# Substitutions in a minibinder against a cytoplasmic protein

The target is a cytoplasmic protein with this sequence: MEFDYSLDFKHIDFRSSPELYRVGKGEQGVLLVEPYKSEILPYWRFKTPEIAKESSEKIYELFLNYLEQDDFVGADMARKFLQMGYTRSRRYANHKSGRKYKANPQKAGSEEAEKQARKEVLPLEVDPVKAESAAIFKEKWTLAKTNEKYLQLMKKHRQMYEQAK

The starting binder, which serves as the first reference, is: SPKTVEEQMVAALKQLVTEPPSGMTVKEQFARLIERLRRILRGGRPSRAMRAFVRLMARAHRRNNFKRLFDLLIDGAYQGFAEALRIARSQ

A model of the two together, with the target as the first chain:
């Protein structure tokens, strides 16, 4: 069942009304679902590997605490924040430079120089700091999304609340 | 001292991230944000990136592309407008 953006999120406490929660795709709803957004967002940061490690460890701790309380929506929200840390760090890591060629082929001084410039394509520049941050979040996100209790609670939630009728 | 156009836009984005207005649907919240961003752009000398960012957000809004709207919101609020555009164009 798709994530429902039409809900009145400001007036819903999803801890009290988990039946309104839809898992959706990826990190859909991560900024909408209260009280979990307010509980988790203050710890979500990814600027450096050290910050990403601290952030991902705290958010994973919250994930485990939500599972201990059988709070599926909280656990799924924490999982989504870990995923968002990964997807944002990964996207930024892949775009350090933006330049494709070592030398501009249009400014080459001869036909042979232009042909050579077109062969010399710069590698995709990965920002190593953001790539390391991405790996850190990916580790915790993978632990969360493959956790056995999380998967059992997700199956239960979908069966109870997301079945087509 | 007065905030720059960029600082005013970032503040507007962060306010929606942390304290969305009450009594509004998600679509209405973004409509209000876009109108505020347009007002900020008219009141100063925005960069090309700032103008392009608002156009992209307005297009996502017209198409009810909420995933794109939230991606743009986060990227603009935390990474800057030139970076947010570069990321959006790579997707």

All structures and effects described here are computed predictions, not measurements, and real binding may differ.

1. What happens with I87W, which replaces a helix 5 isoleucine of the binder that rests on target R91 and Y92? Predicted affinity is much higher, and this variant becomes the reference. W87 touches only target R91, but the binder shifts, so that its E19 makes a backbone hydrogen bond with target K37 and its P21 meets target F9 and K10. Although some contacts are lost, the gain may come from this overall repositioning.

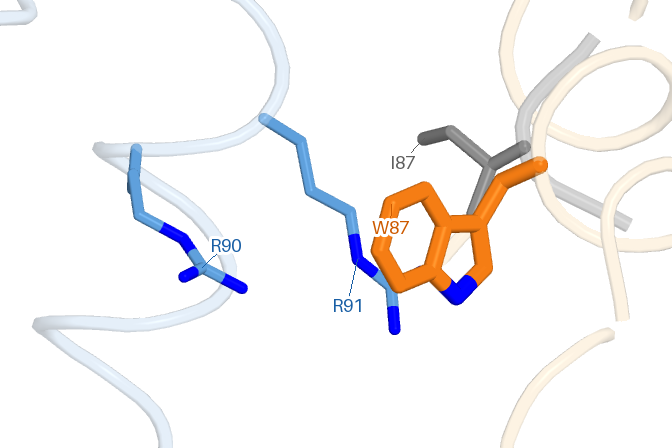
I87W near target R90 and R91, with the old binder laid onto the new pose, the old side chain gray, the new one orange and target residues blue. These views use one predicted model apiece and draw its polar contacts as dashes; only those that persist from model to model count as bonds in the text.

2. Binder V26, at the start of helix 2, lies against target L32. How does V26P fare? It is predicted to be very harmful, and no reliable binding arrangement emerges. Proline restricts the backbone and lacks an amide hydrogen, which may not suit the way this reference meets the target.

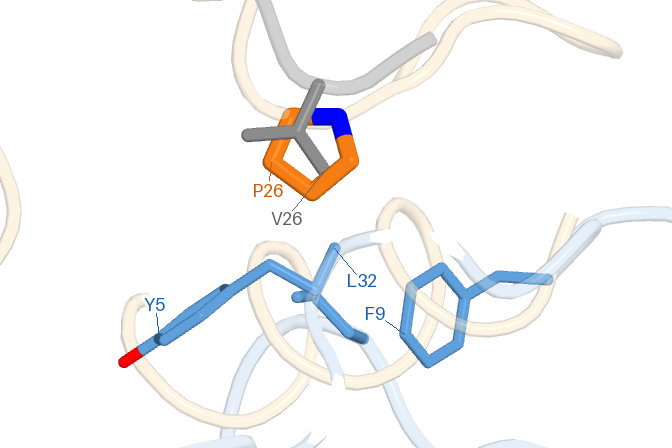
V26P laid onto the earlier design's pose, near target Y5, F9 and L32.

3. Binder Q79, in helix 4, touches target R88 and Y92 and hydrogen bonds to the backbone of R88. What does Q79W do? Predicted affinity is much lower. The tryptophan spreads over target F46, R88, Y92 and K130, but the hydrogen bonding at this position disappears. The wider contact probably fails to repay the cost of fitting a bulky, rigid ring into a partly polar site.

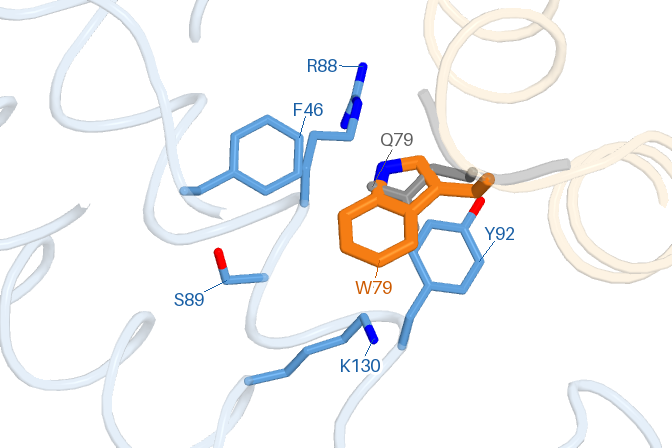
Q79W among target F46, R88, S89, Y92 and K130.

4. In binder helix 5, E83 leans on target Y92 and W87 on target R91. What if E83I and W87I are made together? The pair is predicted to be harmful. I83 only grazes target Y92 and H95, while I87 contacts both of these and R91. Undoing the substitution from variant 1 is a plausible cause, though the two effects are not separated here.

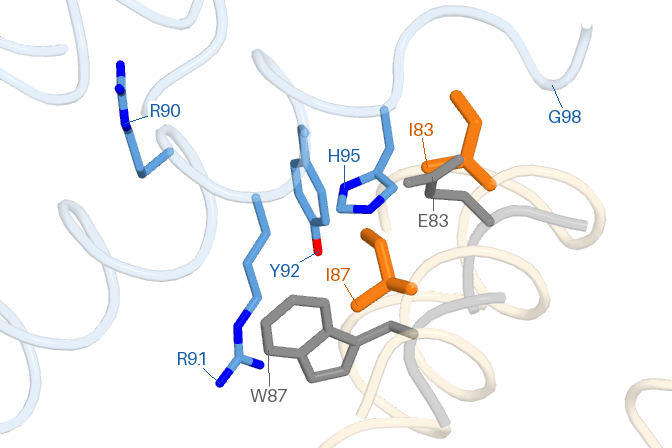
W87I and E83I beside target R91, Y92 and H95.

5. How does the binder respond to I74F, D75S, Q79D and W87I? In the reference, I74 touches target L31 and R88, D75 forms salt bridges with target R88 and R91, Q79 hydrogen bonds with target R88 and Y92, and W87 rests on target R91. Predicted affinity is far lower, and the binder cannot be placed with confidence. Removing the charge at 75 or crowding position 74 could be responsible, but no single substitution can be blamed.

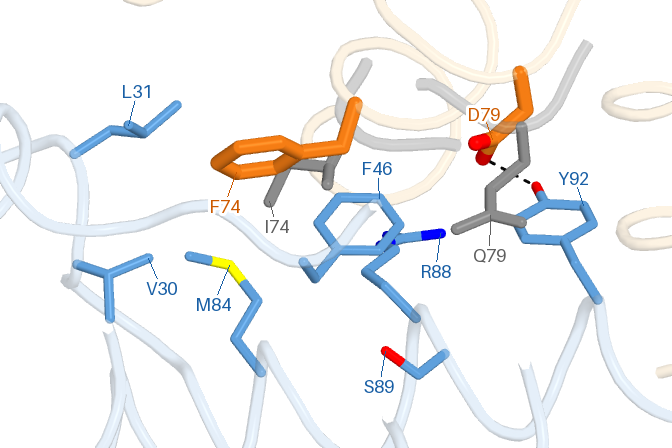
I74F and Q79D with target L31, F46, M84, R88 and Y92.

6. Binder G23 sits in a loop and brushes target K10, while W87 lies on target R91. What comes of G23E with W87H? The combination is predicted to be strongly harmful, leaving no dependable model of the complex. Histidine offers less surface than tryptophan, and glutamate adds charge to the loop while limiting its flexibility, so either might contribute.

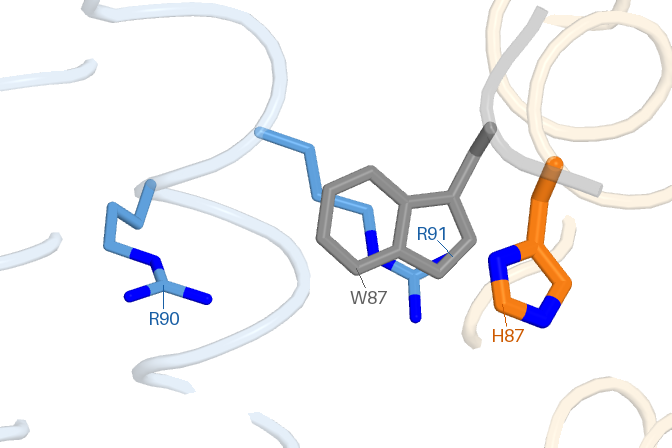
W87H laid onto the earlier design's pose, near target R90 and R91.

7. What is the effect of V26R and F66M, given that V26 contacts target L32 and F66, in helix 4, contacts target Y5? Predicted affinity is lower. Neither new side chain keeps a stable contact, and the binder shifts, gaining contact with target L41 while its F70 leaves target Y5 and L32. This largely nonpolar patch seems poorly served by a charged residue at 26, a ringless one at 66, or both.

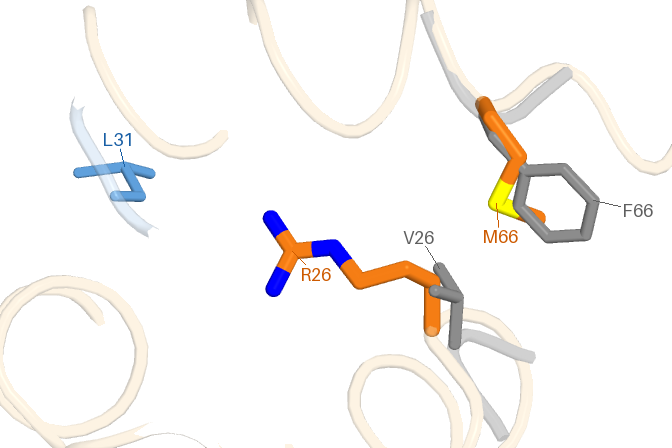
V26R and F66M near target L31, with the old binder laid onto the new pose.

8. In the binder's loop, G23 skims target K10 and M24 has no lasting contact with the target. Do G23A and M24G make a difference? They are predicted to be helpful, and the variant, which retains W87, becomes the reference. Both positions remain as loosely engaged as before, while binder P21 trades target K10 for L32. Moving the glycine along by one residue may let the loop settle more comfortably, since the direct contacts do not explain the gain.

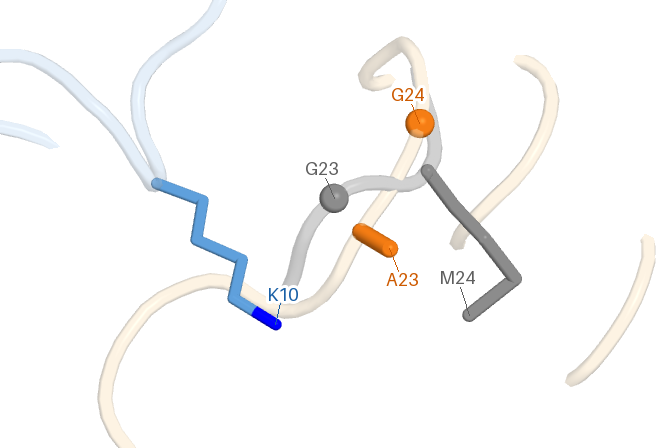
G23A and M24G beside target K10.

9. What follows from P21F, I74L, Q79S and E83T? Binder P21 lies on target F9, L32 and E34, and I74 on target L31, M84 and R88. Q79 hydrogen bonds to target K130 and the R88 backbone, and E83 touches target Y92. The variant has lower predicted affinity. L74 keeps the same partners, but F21 retains only target L32, S79 touches only target Y92, and T83 moves to target H95. The reduced loop packing and the missing hydrogen bonds at 79 are likely contributors.

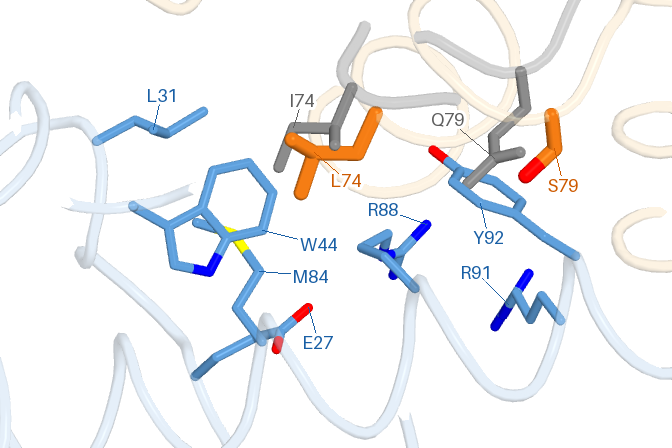
I74L and Q79S among target L31, M84, R88 and Y92.

10. Binder E19 makes a backbone hydrogen bond with target K37, F66 touches target Y5, F70 covers target Y5, L31 and L32, and E83 meets target Y92. Where do E19D, F66L, F70R and E83Q lead? Together they are predicted to be very harmful, and the binder's position becomes uncertain. F70R is a natural suspect because burying a charge against leucines is costly, but it is not tested alone.

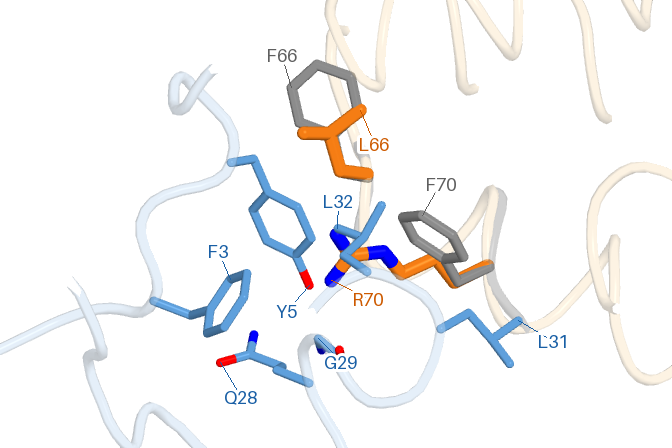
F70R and F66L laid onto the earlier design's pose, near target Y5, L31 and L32.

11. Binder V26 now rests on target F9 and L32, whereas M50, in helix 3, makes no consistent target contact. What about V26P with M50A? Predicted affinity is much lower, with no trustworthy placement of the binder. The proline may act as it does in variant 2, and the small alanine could also loosen the binder's own packing.

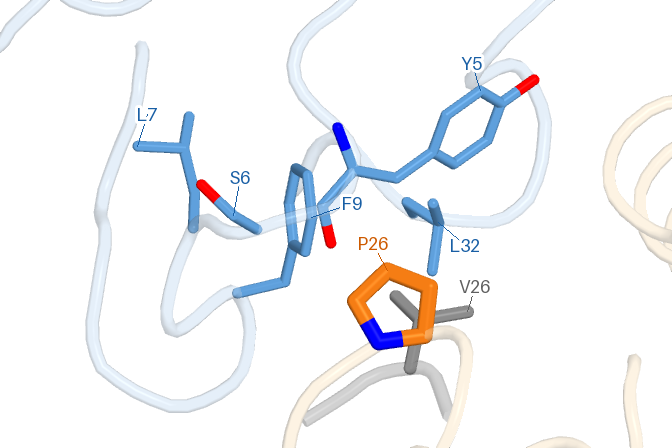
V26P laid onto the earlier design's pose, beside target Y5, S6, L7, F9 and L32.

12. What does V26P do alone in this reference, where the valine touches target F9 and L32? It is again predicted to be very harmful, and no convincing complex results. M50A is therefore not needed for a large loss, and the loop substitutions from variant 8 are evidently not enough to accommodate the proline.

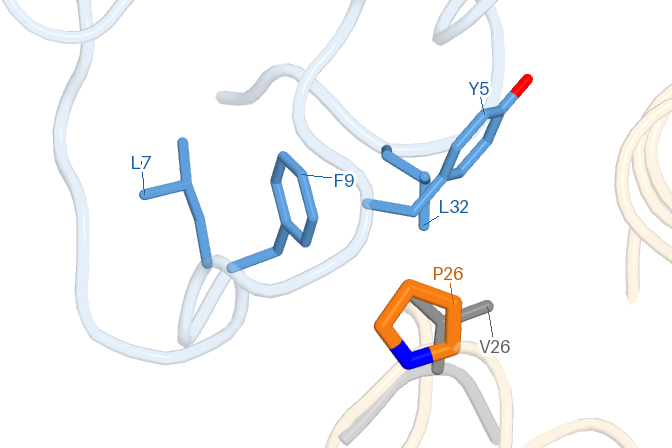
V26P laid onto the earlier design's pose, with target Y5, L7, F9 and L32.

13. How does V26P behave alongside W87I, replacing both the valine on target F9 and L32 and the tryptophan on target R91? Predicted affinity is far lower than that of the reference. The binding arrangement is unresolved, which suggests that a smaller side chain at 87 does not by itself offset the proline.

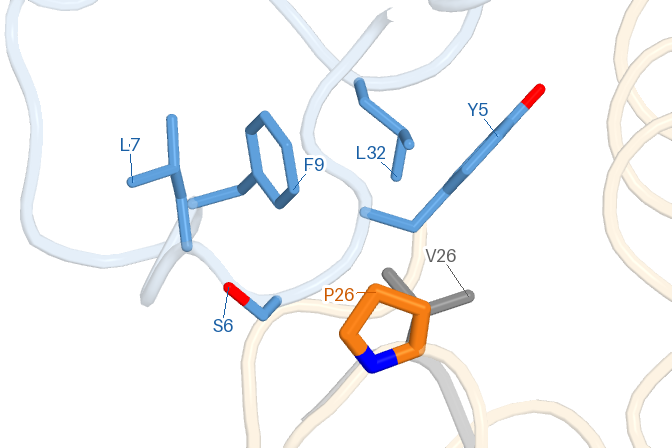
V26P laid onto the earlier design's pose, near target Y5, S6, L7, F9 and L32.

14. And if V26P is paired with E83I, changing the valine on target F9 and L32 and the glutamate on target Y92? This variant is also predicted to be severely harmful. Its placement is too uncertain for new contacts to be read, but the proline it shares with the preceding three variants is the simplest explanation.

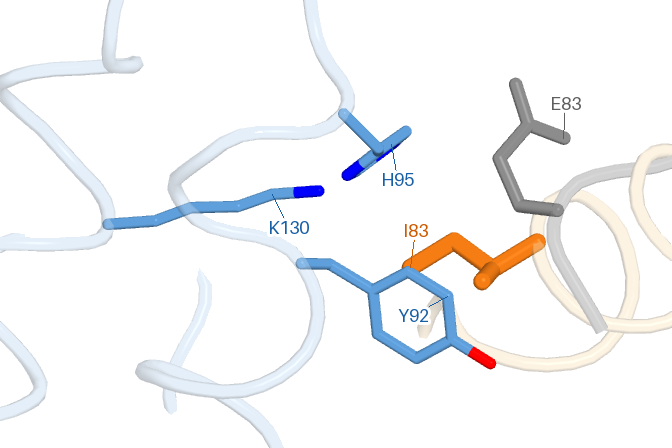
E83I laid onto the earlier design's pose, near target Y92, H95 and K130.

15. Binder F70 reaches from helix 4 to target Y5, L31 and L32. What is the result of F70L? Predicted affinity is much lower. Leucine holds on to target L31 alone, and a new contact between binder V26 and target Y5 does not compensate. Being hydrophobic appears insufficient here, as it probably takes a broad aromatic ring to span the patch.

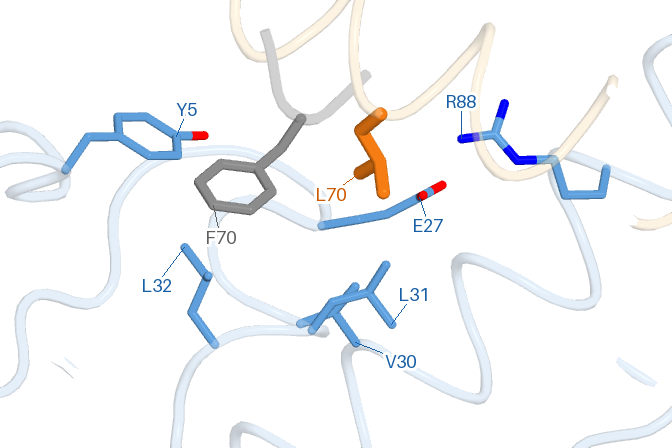
F70L with target Y5, L31, L32 and R88.

16. What do T18Y, G24Y, F70Y and Q79M do together? Binder T18 touches target L41, G24 has no regular partner, F70 covers target Y5, L31 and L32, and Q79 contacts target F46, R88, Y92 and K130. The set is predicted to be harmless, with about the same affinity, and the reference is kept. Y18 and Y70 preserve the old contacts, Y24 stays unengaged, and M79 lies on target R91 and Y92 without the glutamine's hydrogen bonds. An aromatic ring at 70 and a flexible chain at 79 seem acceptable, although gains and losses could be cancelling.

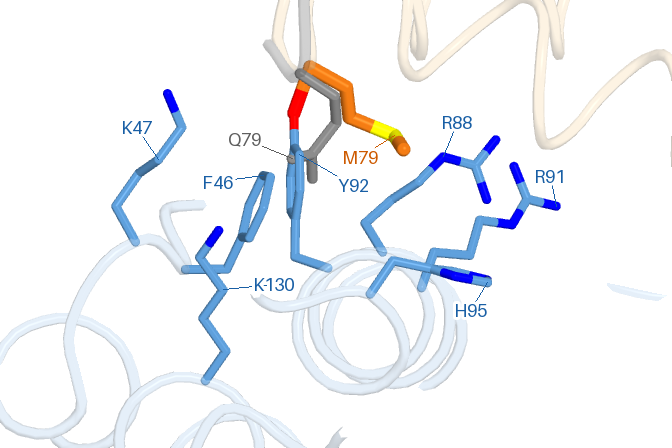
Q79M among target F46, R88, R91, Y92 and K130.

17. Binder S22 grazes target K10, F66 and F70 share target Y5, F70 also covers target L31 and L32, and I74 meets target L31, M84 and R88. How do S22A, F66S, F70P and I74V turn out? Predicted affinity is far lower. A22 behaves like the serine, but S66 loses contact, P70 scarcely reaches target R88, and V74 keeps only that arginine. Stripping away so much nonpolar contact is the likely cause, and a proline within helix 4 may also distort it.

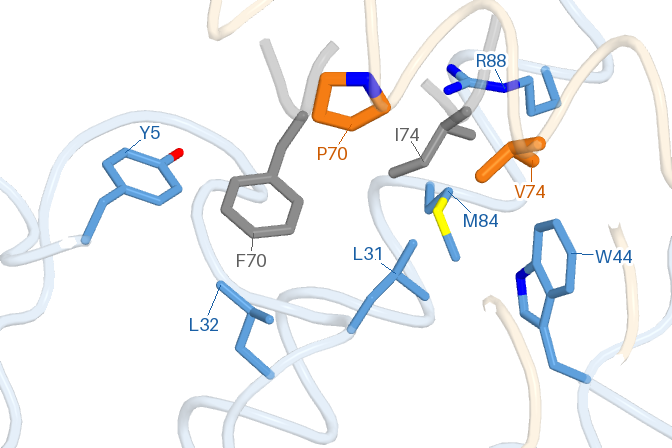
I74V and F70P near target Y5, L31, L32, M84 and R88.

18. What happens when V26P, F81P, E83I and W87I are combined? Binder V26 rests on target F9 and L32, E83 on target Y92 and W87 on target R91, while F81, in helix 5, has no stable target contact. Predicted affinity is higher, and this variant becomes the reference. P26 lies on target Y5, F9 and L32, I87 meets target R91, Y92 and H95, I83 makes only glancing contact, and P81 remains unengaged. Elsewhere, binder G24 gains a backbone hydrogen bond with target D8, D71 a salt bridge with target R91, and Y78 contact with target Y92. F81P, the only substitution not seen before, may adjust helix 5 so that the others fit, but no variant isolates it.

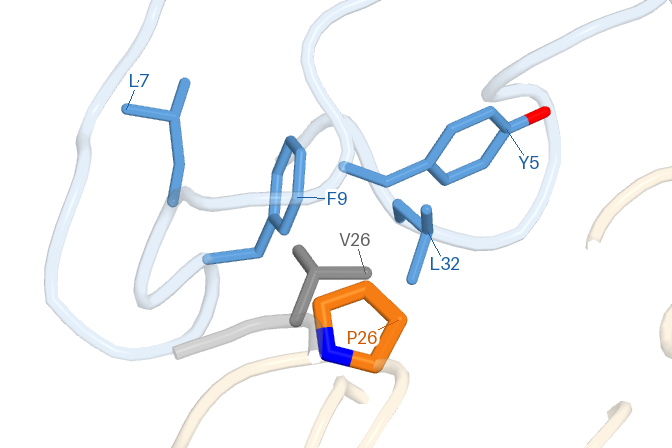
V26P beside target Y5, L7, F9 and L32.

Variant 18 is the best overall, with a confidently modelled interface and much higher predicted affinity than the start. It carries G23A, M24G, V26P, F81P and E83I, with position 87 back at isoleucine.

Its sequence is: SPKTVEEQMVAALKQLVTEPPSAGTPKEQFARLIERLRRILRGGRPSRAMRAFVRLMARAHRRNNFKRLFDLLIDGAYQGPAIALRIARSQ

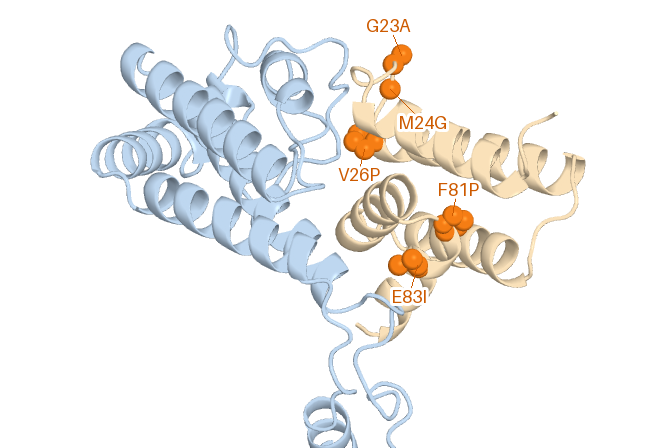
The whole final complex, with the target pale blue, the binder pale orange and side chains that differ from the start as orange spheres.

The predictions favor a binder that covers the target's nonpolar patch of Y5, F9, L31 and L32. The clearest preference is for an aromatic ring at binder position 70, supported in the best design by F66, I74, P21 and P26. Beside this patch, acidic side chains at binder positions 71 and 75 pair with target R88 and R91, while binder Y78 lies on target W44, F46 and Y92. Backbone hydrogen bonds tie binder V17 and E19 to target K37, and binder G24 to target D8. Glutamine suits binder position 79, and alanine followed by glycine is favored at 23 and 24.

The predictions disfavor leucine at binder position 70 and tryptophan at 79, as well as combinations that put arginine on the nonpolar patch, shrink the side chains covering it or remove the acid at 75. Positions 26 and 87 depend on their company. Valine and tryptophan are favored there while the binder retains F81, whereas proline and isoleucine come out ahead only as a set with P81 and I83.